# Designing an antibody Fv against a type II toxin-antitoxin system RelE/ParE family toxin

Target sequence: MKFDFHEEAEKEFFATIEYYEECQIGLGLRFSKEVYATIQRICEYPHAWSQIDPKTRRCLTTRFPYGILYRITENKILIMAVMNLFRKPGYWKNR

Starting Fv, numbered sequentially along each chain: VH: EVKLVESGGGLVKPGGSLKLSCAASGFNFRFDFMSWVRQTPEKRLEWVVSIPPSGLTYYLDSVKGRFTVSRDNARNILYLQMTSLRSEDTAMYFCARTQIDDYDLSDRMDVWGAGTSVTVSS VL: DVLMTQTPLSLPVSLGDQASISCRSSQTILEDDDDFTLDWFLQKPGQSPKLLIYKVSNRFSGVPDRFSGSGSGTDFTLKISRVEAEDLGVYYCFQSDLTRYTFGGGTKLEIK

Predicted starting complex, target first:
């Protein structure tokens, strides 16, 4: 199944990559790899992950405290957020 | 049949430029990291660069600032723009698919092209 | 950077022999971490490298079971239990860690 980022989710993703790279050289790359691996799991099994509201599901990253929030639209996955799990939930709902 | 086909190599003088291409088929190019690796005349292998589907790229220190990797995900083409070429850049250039492990995020270059030759000589 | 040293540089064998190729890293690789890997490649004459072993000991798809990888820390070994003519070529070990990727210098497996 194909995927796209919501504009704000992509901005969030790239900002987080930059944050981790500034913490440690190479850490942004590790974060990026984990996000894409999580998205691939979502695209392989779109209905396998926890539903967090009527149209939004969440698949967790393994080594970083992040949830990848997504919606299934027709035959496409739309990534709604690359969410730090310590952030207040619900900010993606108006996306 | 996953397939990678490099092109664009040739003979160029020091200080010159070349743009290499790698046409990919038989897999979901959009999800994979792609890499360039070169083999010197002494048969030493050197990793040059890896590029994600989008985002940050990392280069071998000796080519940083001179080489630029890019990709066209719609056409499944990986590029390497080389500028300010030096004699030590003479090599066979391979593109490779860099598969990310589902569990531990290690990576491996599981499919390689046949390579394209670059010679930097006066 | 991590340096990868392979021994021997050349390994002459007879067909049917067991072969053993060594790779030593300048830094401990097994840190119990997801981003570590030590791979083995074979490059036959006129061909590009082909992946044989990934993550120290896992055979890649289609690789015969006469190939095995082992090791930990700084010392890694590729073994071929019974060398066949198709196994001849140059073997490279390869380490990756975060943004650092290093090949060994190669070991040529050739007929005595």
């Amino acid at each position: 199944m194909k995927f796209d980022f919501h504009e704000e989710a992509e901005k969030e993703f790239f900002a987080t990559i930059e944050y981790y790279e500034e913490c440690q050289i190479g850490l942004g790359l590790r974060f990026s790899k984990e996000v894409y691996a999580t998205i691939q799991r979502i695209c392989e099994y779109p209905h396998a992950w926890s539903q967090i509201d009527p149209k939004t599901r969440r698949c967790l990253t393994t080594r970083f405290p992040y949830g990848i929030l997504y919606r299934i639209t027709e035959n496409k996955i739309l990534i709604m957020a690359v969410m730090n799990l310590f952030r207040k939930p619900g900010y993606w709902k108006n996306r | 049949e996953v397939k990678l086909v490099e092109s664009g190599g040739g003979l160029v003088k020091p200080g010159g430029s070349l743009k290499l291409s790698c046409a990919a088929s038989g897999f979901n190019f959009r999800f994979d990291f792609m890499s360039w690796v070169r083999q010197t005349p002494e048969k030493r292998l050197e990793w040059v660069v890896s590029i994600p589907p989008s985002g940050l790229t990392y280069y071998l220190d000796s080519v940083k600032g001179r080489f630029t990797v890019s990709r066209d995900n719609a056409r499944n083409i990986l590029y390497l723009q080389m500028t300010s070429l030096r004699s030590e850049d003479t090599a066979m250039y391979f593109c490779a698919r860099t598969q990310i492990d589902d569990y531990d995020l290690s990576d491996r270059m599981d499919v390689w092209g046949a390579g394209t030759s670059v010679t930097v000589s006066s | 950077d991590v340096l990868m040293t392979q021994t021997p540089l050349s390994l002459p064998v007879s067909l049917g022999d067991q072969a053993s190729i060594s790779c030593r890293s300048s830094q401990t690789i097994l840190e119990d971490d997801d981003d570590f890997t030590l791979d083995w490649f074979l490059q036959k004459p006129g061909q590009s490298p082909k992946l044989l072993i990934y993550k120290v000991s896992n055979r890649f798809s289609g690789v015969p079971d006469r190939f095995s990888g082992s090791g930990s820390g700084t010392d890694f070994t590729l073994k071929i239990s019974r060398v066949e003519a198709e196994d001849l070529g140059v073997y490279y070990c390869f380490q990756s860690d975060l943004t650092r990727y290093t090949f060994g210098g190669g070991t040529k497996l050739e007929i005595k």

All structures and outcomes here are model predictions, untested by experiment.

## The light-chain loops and heavy CDR2

We begin with isoleucine in place of light Asp35, which seems to leave predicted complex formation unaffected. Neither version settles into a reliable position on the target, so the starting design remains our baseline.

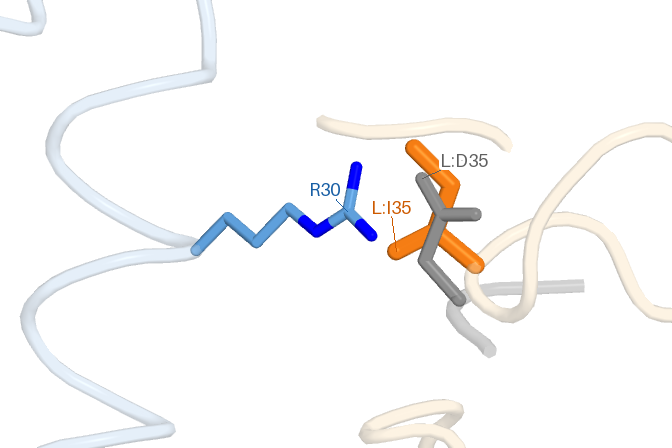
Isoleucine in place of light Asp35 near target Arg30, with the old side chain gray, the new one orange and target residues blue. In every panel, a dashed line is a polar contact in that particular model; some don't hold up in repeat predictions, and the text doesn't count them.

With valine in place of heavy Gly55, the Fv is predicted to bind as before. Valine stiffens a backbone, but the docking stays uncertain.

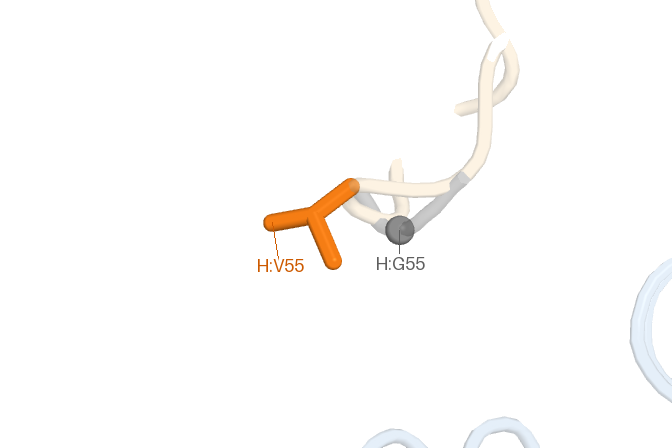
Valine in place of heavy Gly55, with the old binder overlaid on the new pose and no target residue close enough to draw.

Next come aspartate in place of heavy Ser54 and arginine in place of heavy Tyr58: this variant is predicted to bind more weakly than the baseline. Without dependable contacts, we cannot blame either new charge.

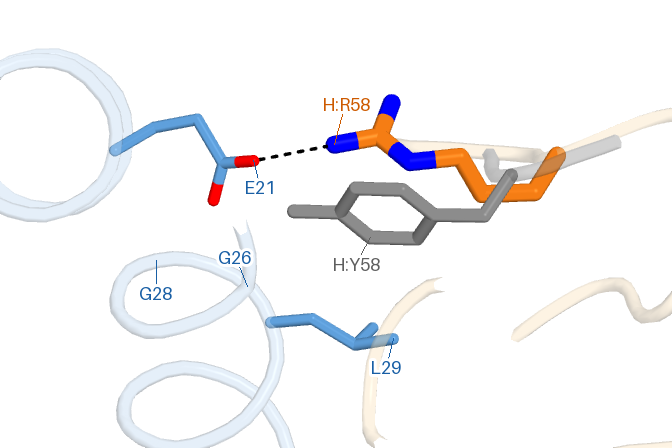
Arginine in place of heavy Tyr58, near target Glu21, Gly26 and Leu29.

Serine in place of light Asp33 preserves predicted binding. A negative charge goes, but the model still cannot place the Fv with confidence.

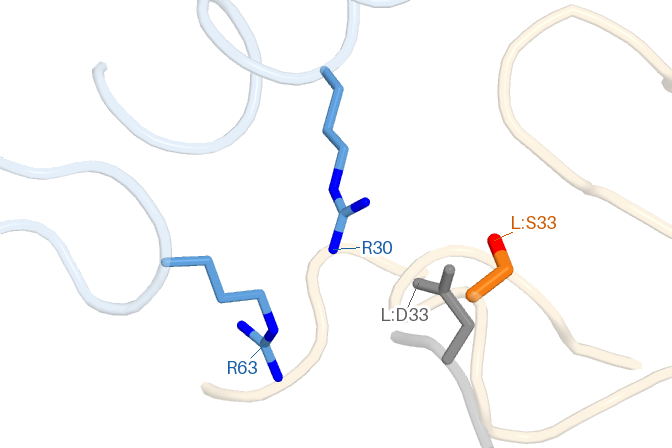
Serine in place of light Asp33, near target Arg30 and Arg63.

Phenylalanine in place of light Leu98 disfavors binding in the model. The ring is bulkier, but the placement is too uncertain to explain the loss. So far we have kept nothing.

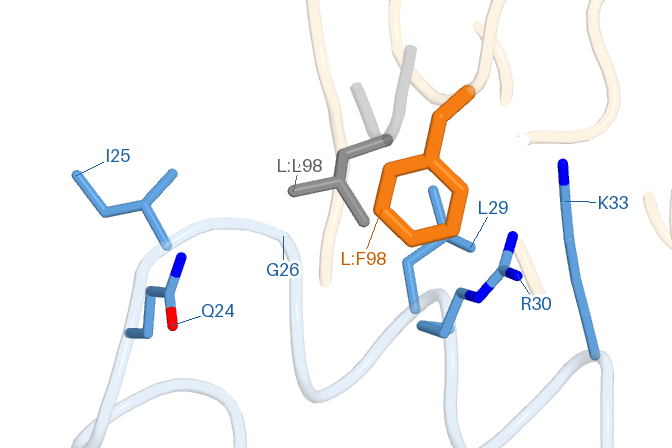
Phenylalanine in place of light Leu98, near target Gly26, Leu29 and Arg30.

## Heavy CDR1 and light CDR1

Now take tryptophan in place of heavy Phe31, with phenylalanine in place of light Glu31. Together they strengthen the predicted association, and a defined interface appears. Heavy Trp31 rests against target Phe3, Phe5, Glu10 and Tyr36, a largely aromatic patch suited to a broad ring. Light Phe31 makes no lasting contact. That suggests the tryptophan matters more, though this trial cannot separate them. Both enter the baseline.

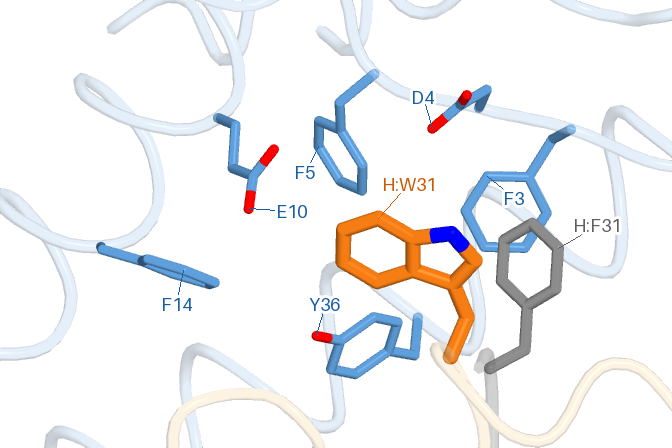
Tryptophan in place of heavy Phe31 by target Phe3, Phe5, Glu10 and Tyr36, with the old binder overlaid on the new pose.

## Heavy CDR3 and CDR2, and their light-chain neighbors

Lysine in place of heavy Asp102 seems to favor complex formation in the model. The aspartate hydrogen-bonds to target Gln40 but sits near the like charge of Glu44. Lysine lies along both, forms a salt bridge with Glu44 and keeps the backbone hydrogen bond to target Arg41. Turning repulsion into attraction probably explains the gain, and we keep it.

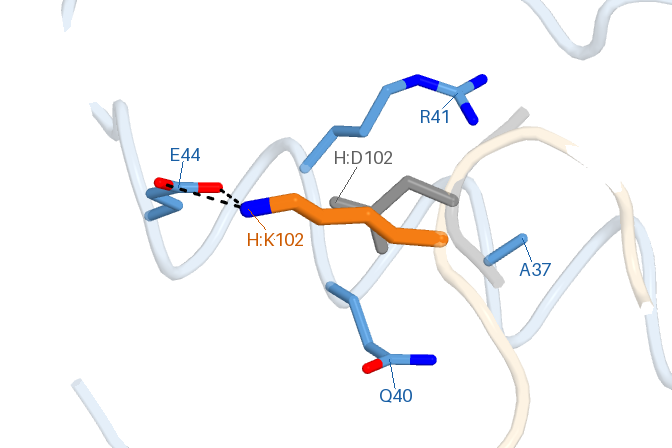
Lysine in place of heavy Asp102, near target Gln40, Arg41 and Glu44.

With methionine in place of heavy Pro53, the Fv is expected to bind about as readily as before. Proline touches target Tyr36, and methionine also reaches Phe13. But contacts come and go elsewhere, with heavy Phe33 losing target Tyr36, so the effects may cancel. Proline stays.

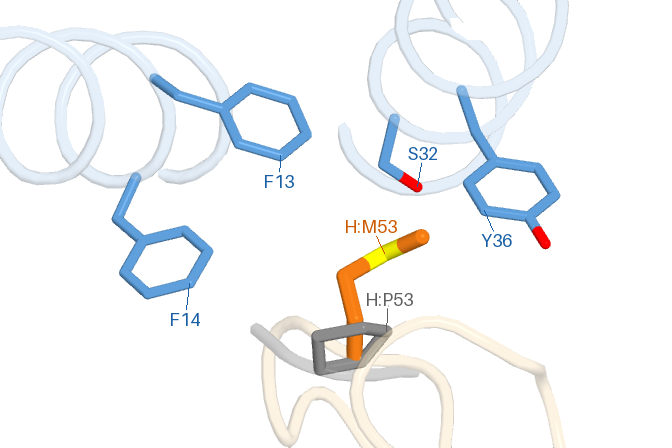
Methionine in place of heavy Pro53, near target Phe13 and Tyr36.

Try alanine in place of heavy Leu105, and the variant is predicted to bind tighter. Leucine lies against target Arg30, Lys33, Glu34 and Arg63, while alanine touches only Lys33. Why would less contact help? Those neighbors are all charged, and a bulky hydrophobic group may crowd them or screen them from water. Alanine joins the baseline.

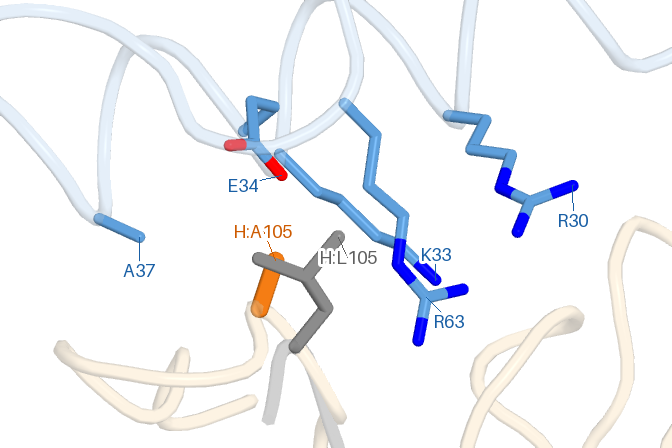
Alanine in place of heavy Leu105, near target Arg30, Lys33, Glu34 and Arg63.

Introduced together, isoleucine in place of heavy Pro52 and asparagine in place of light Asp97 tighten predicted binding. Proline touches target Leu29, whereas isoleucine meets Ile17, a natural hydrophobic partner. Heavy Trp31 also gains contact with target Phe14, though some hydrogen bonds elsewhere disappear. Light position 97 has no persistent target contact either way. We carry both forward without dividing the credit.

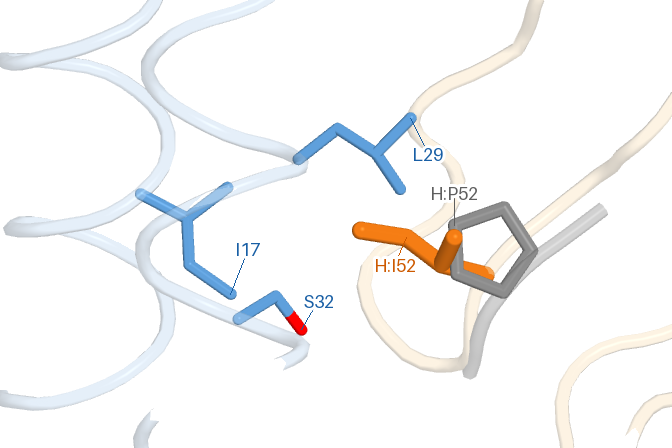
Isoleucine in place of heavy Pro52, near target Ile17, Leu29 and Ser32.

Valine in place of heavy Ile100 has a neutral influence on predicted binding. Both touch target Lys33 and hydrogen-bond through the backbone to Gln40, and valine adds Tyr36. Either branched side chain apparently serves, so isoleucine stays.

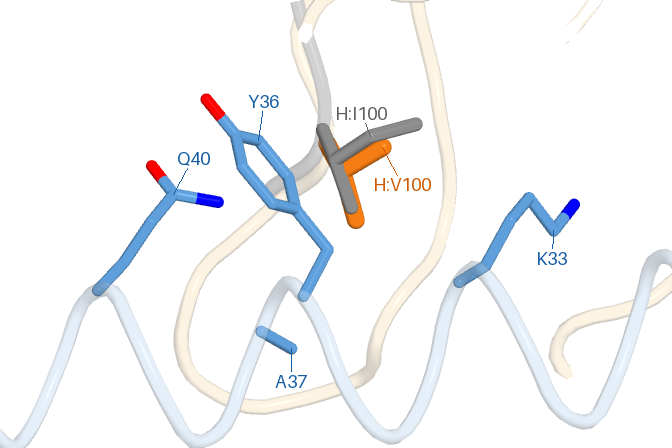
Valine in place of heavy Ile100, near target Lys33, Tyr36 and Gln40.

## Light CDR1 and CDR3, with heavy CDR2

Glutamine in place of light Asp34, with isoleucine in place of light Leu98, does not alter the predicted association. Position 34 only grazes target Arg63 in both versions. Isoleucine keeps leucine's contact with target Gly26 but gives up Leu29 and Arg30, at no evident cost to the pair. Neither is adopted.

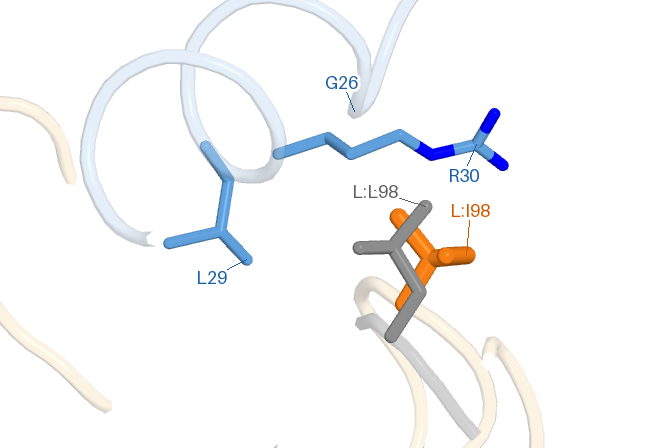
Isoleucine in place of light Leu98, near target Gly26, Leu29 and Arg30.

Aspartate in place of heavy Ser54, this time alone, seems to disfavor predicted complex formation. Serine touches target Phe14, and aspartate lies against Ile17 as well. A carboxylate on hydrophobic surface probably sheds water without gaining a partner. That fits the earlier paired trial, and we keep serine.

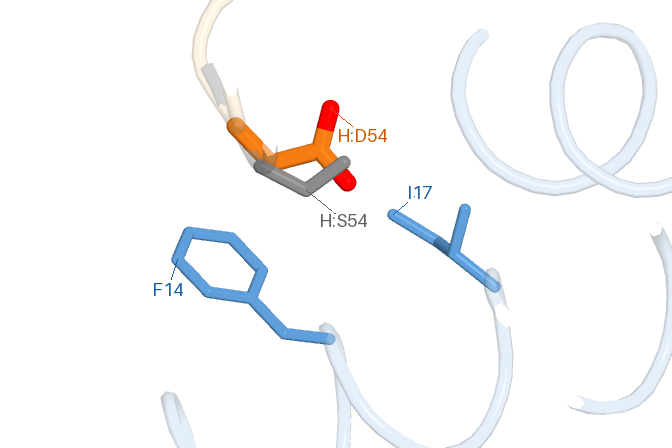
Aspartate in place of heavy Ser54, near target Phe14 and Ile17.

With serine in place of light Asp34, the Fv is modelled to bind as before. A glancing contact with target Arg63 becomes a hydrogen bond, but such bonds may gain little over those to water. The baseline stands.

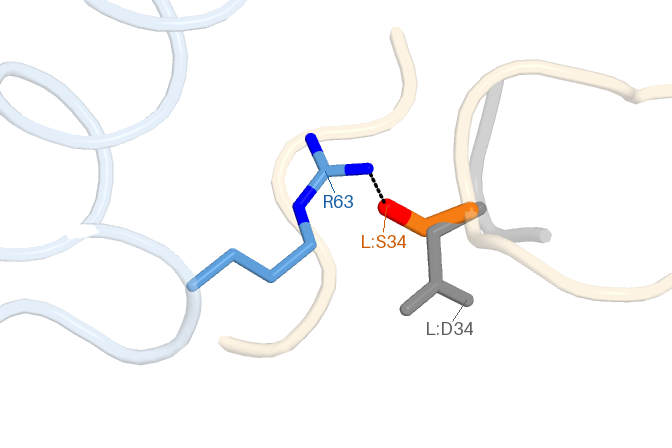
Serine in place of light Asp34, near target Arg63.

## The heavy-chain loops and the target's helices

Compare histidine in place of heavy Pro53 with the baseline, and the two are predicted to bind alike. Histidine trades target Tyr36 for Phe13. Meanwhile light Asp32 gains a salt bridge to target Arg30, and light Asp35 loses one to Arg63. It looks like an even exchange, and we leave it.

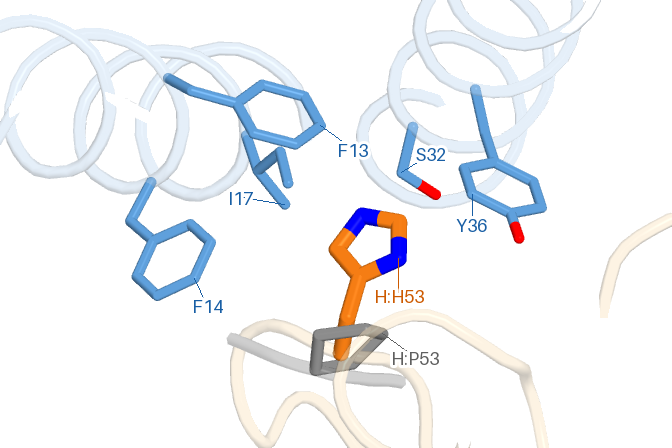
Histidine in place of heavy Pro53, near target Phe13 and Tyr36.

Retried on the current baseline, methionine in place of heavy Pro53 tightens predicted binding. Where proline meets only target Tyr36, this flexible, nonpolar chain now spans Phe13, Phe14, Ser32 and Tyr36. The same change was neutral earlier, so context matters. Perhaps neighboring heavy Ile52 lets it settle better, although other positions have changed too. We keep methionine.

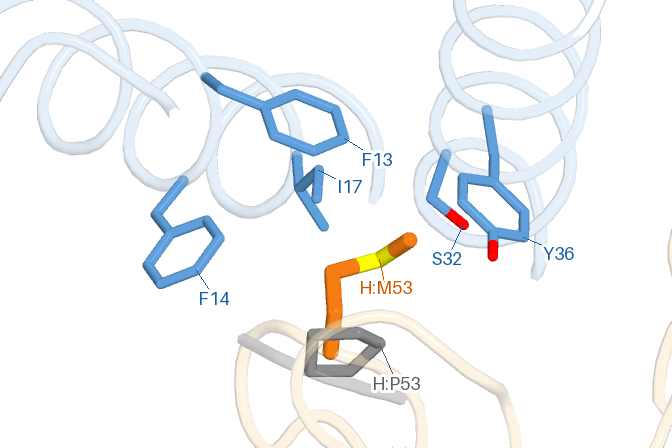
Methionine in place of heavy Pro53, near target Phe13, Phe14, Ser32 and Tyr36.

Aspartate in place of heavy Trp31 disfavors predicted binding. It still touches target Phe3 and Tyr36, adding a backbone hydrogen bond to the latter, but loses Phe5, Glu10, Phe13 and Phe14. A small charged group presumably cannot cover this aromatic surface. Tryptophan stays, now with direct support for its role.

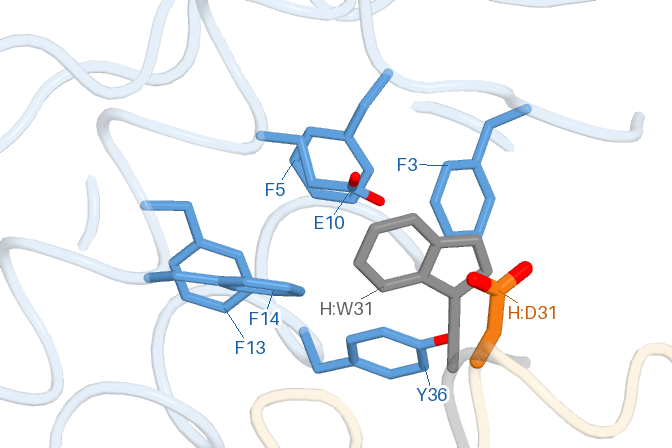
Aspartate in place of heavy Trp31, near target Phe3, Phe5, Phe13, Phe14 and Tyr36.

Tryptophan in place of heavy Tyr58, with valine in place of heavy Ile100, leaves the predicted association unaltered. Like tyrosine, tryptophan hydrogen-bonds to target Glu21 and leans on Leu29, while valine reproduces isoleucine's contacts. We adopt neither.

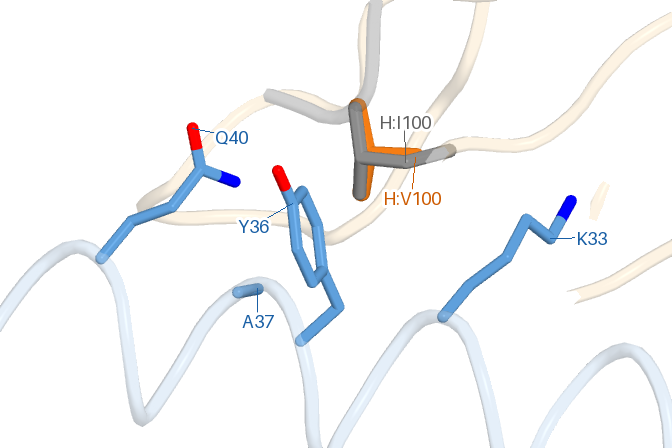
Valine in place of heavy Ile100, near target Lys33, Tyr36 and Gln40.

## The whole interface

Our best design carries heavy Trp31, Ile52, Met53, Lys102 and Ala105, with light Phe31 and Asn97. It fares far better than the start in the predictions, and its interface is modelled with confidence.

Final Fv: VH: EVKLVESGGGLVKPGGSLKLSCAASGFNFRWDFMSWVRQTPEKRLEWVVSIIMSGLTYYLDSVKGRFTVSRDNARNILYLQMTSLRSEDTAMYFCARTQIDKYDASDRMDVWGAGTSVTVSS VL: DVLMTQTPLSLPVSLGDQASISCRSSQTILFDDDDFTLDWFLQKPGQSPKLLIYKVSNRFSGVPDRFSGSGSGTDFTLKISRVEAEDLGVYYCFQSNLTRYTFGGGTKLEIK

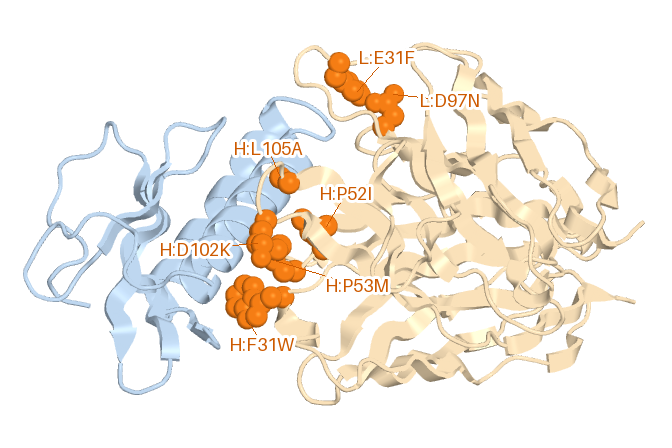
The final complex, with the target pale blue, the binder pale orange and side chains that differ from the start as orange spheres.

So what does this target want? The predictions favor hydrophobic cover for its aromatic patch: tryptophan at heavy 31 over target Phe3, Phe5, Phe13, Phe14 and Tyr36, and methionine at heavy 53 alongside, in a loop where heavy Ile52 meets target Ile17. Heavy 58 accepts an aromatic hydrogen-bond donor facing target Glu21, and heavy 100 takes isoleucine or valine.

Around that patch, they favor complementary charge, with lysine at heavy 102 facing target Glu44 and small alanine at heavy 105 among charged neighbors. The model also pairs heavy Arg30 with target Glu10, heavy Asp107 with target Lys33, and light Asp33 and Asp35 with target Arg63, though no trial establishes the worth of these salt bridges.

The predictions argue against aspartate at heavy 31, 54 or 102, leucine at heavy 105 and, less certainly, phenylalanine at light 98. They reward matching the target's local chemistry more than simply adding contacts.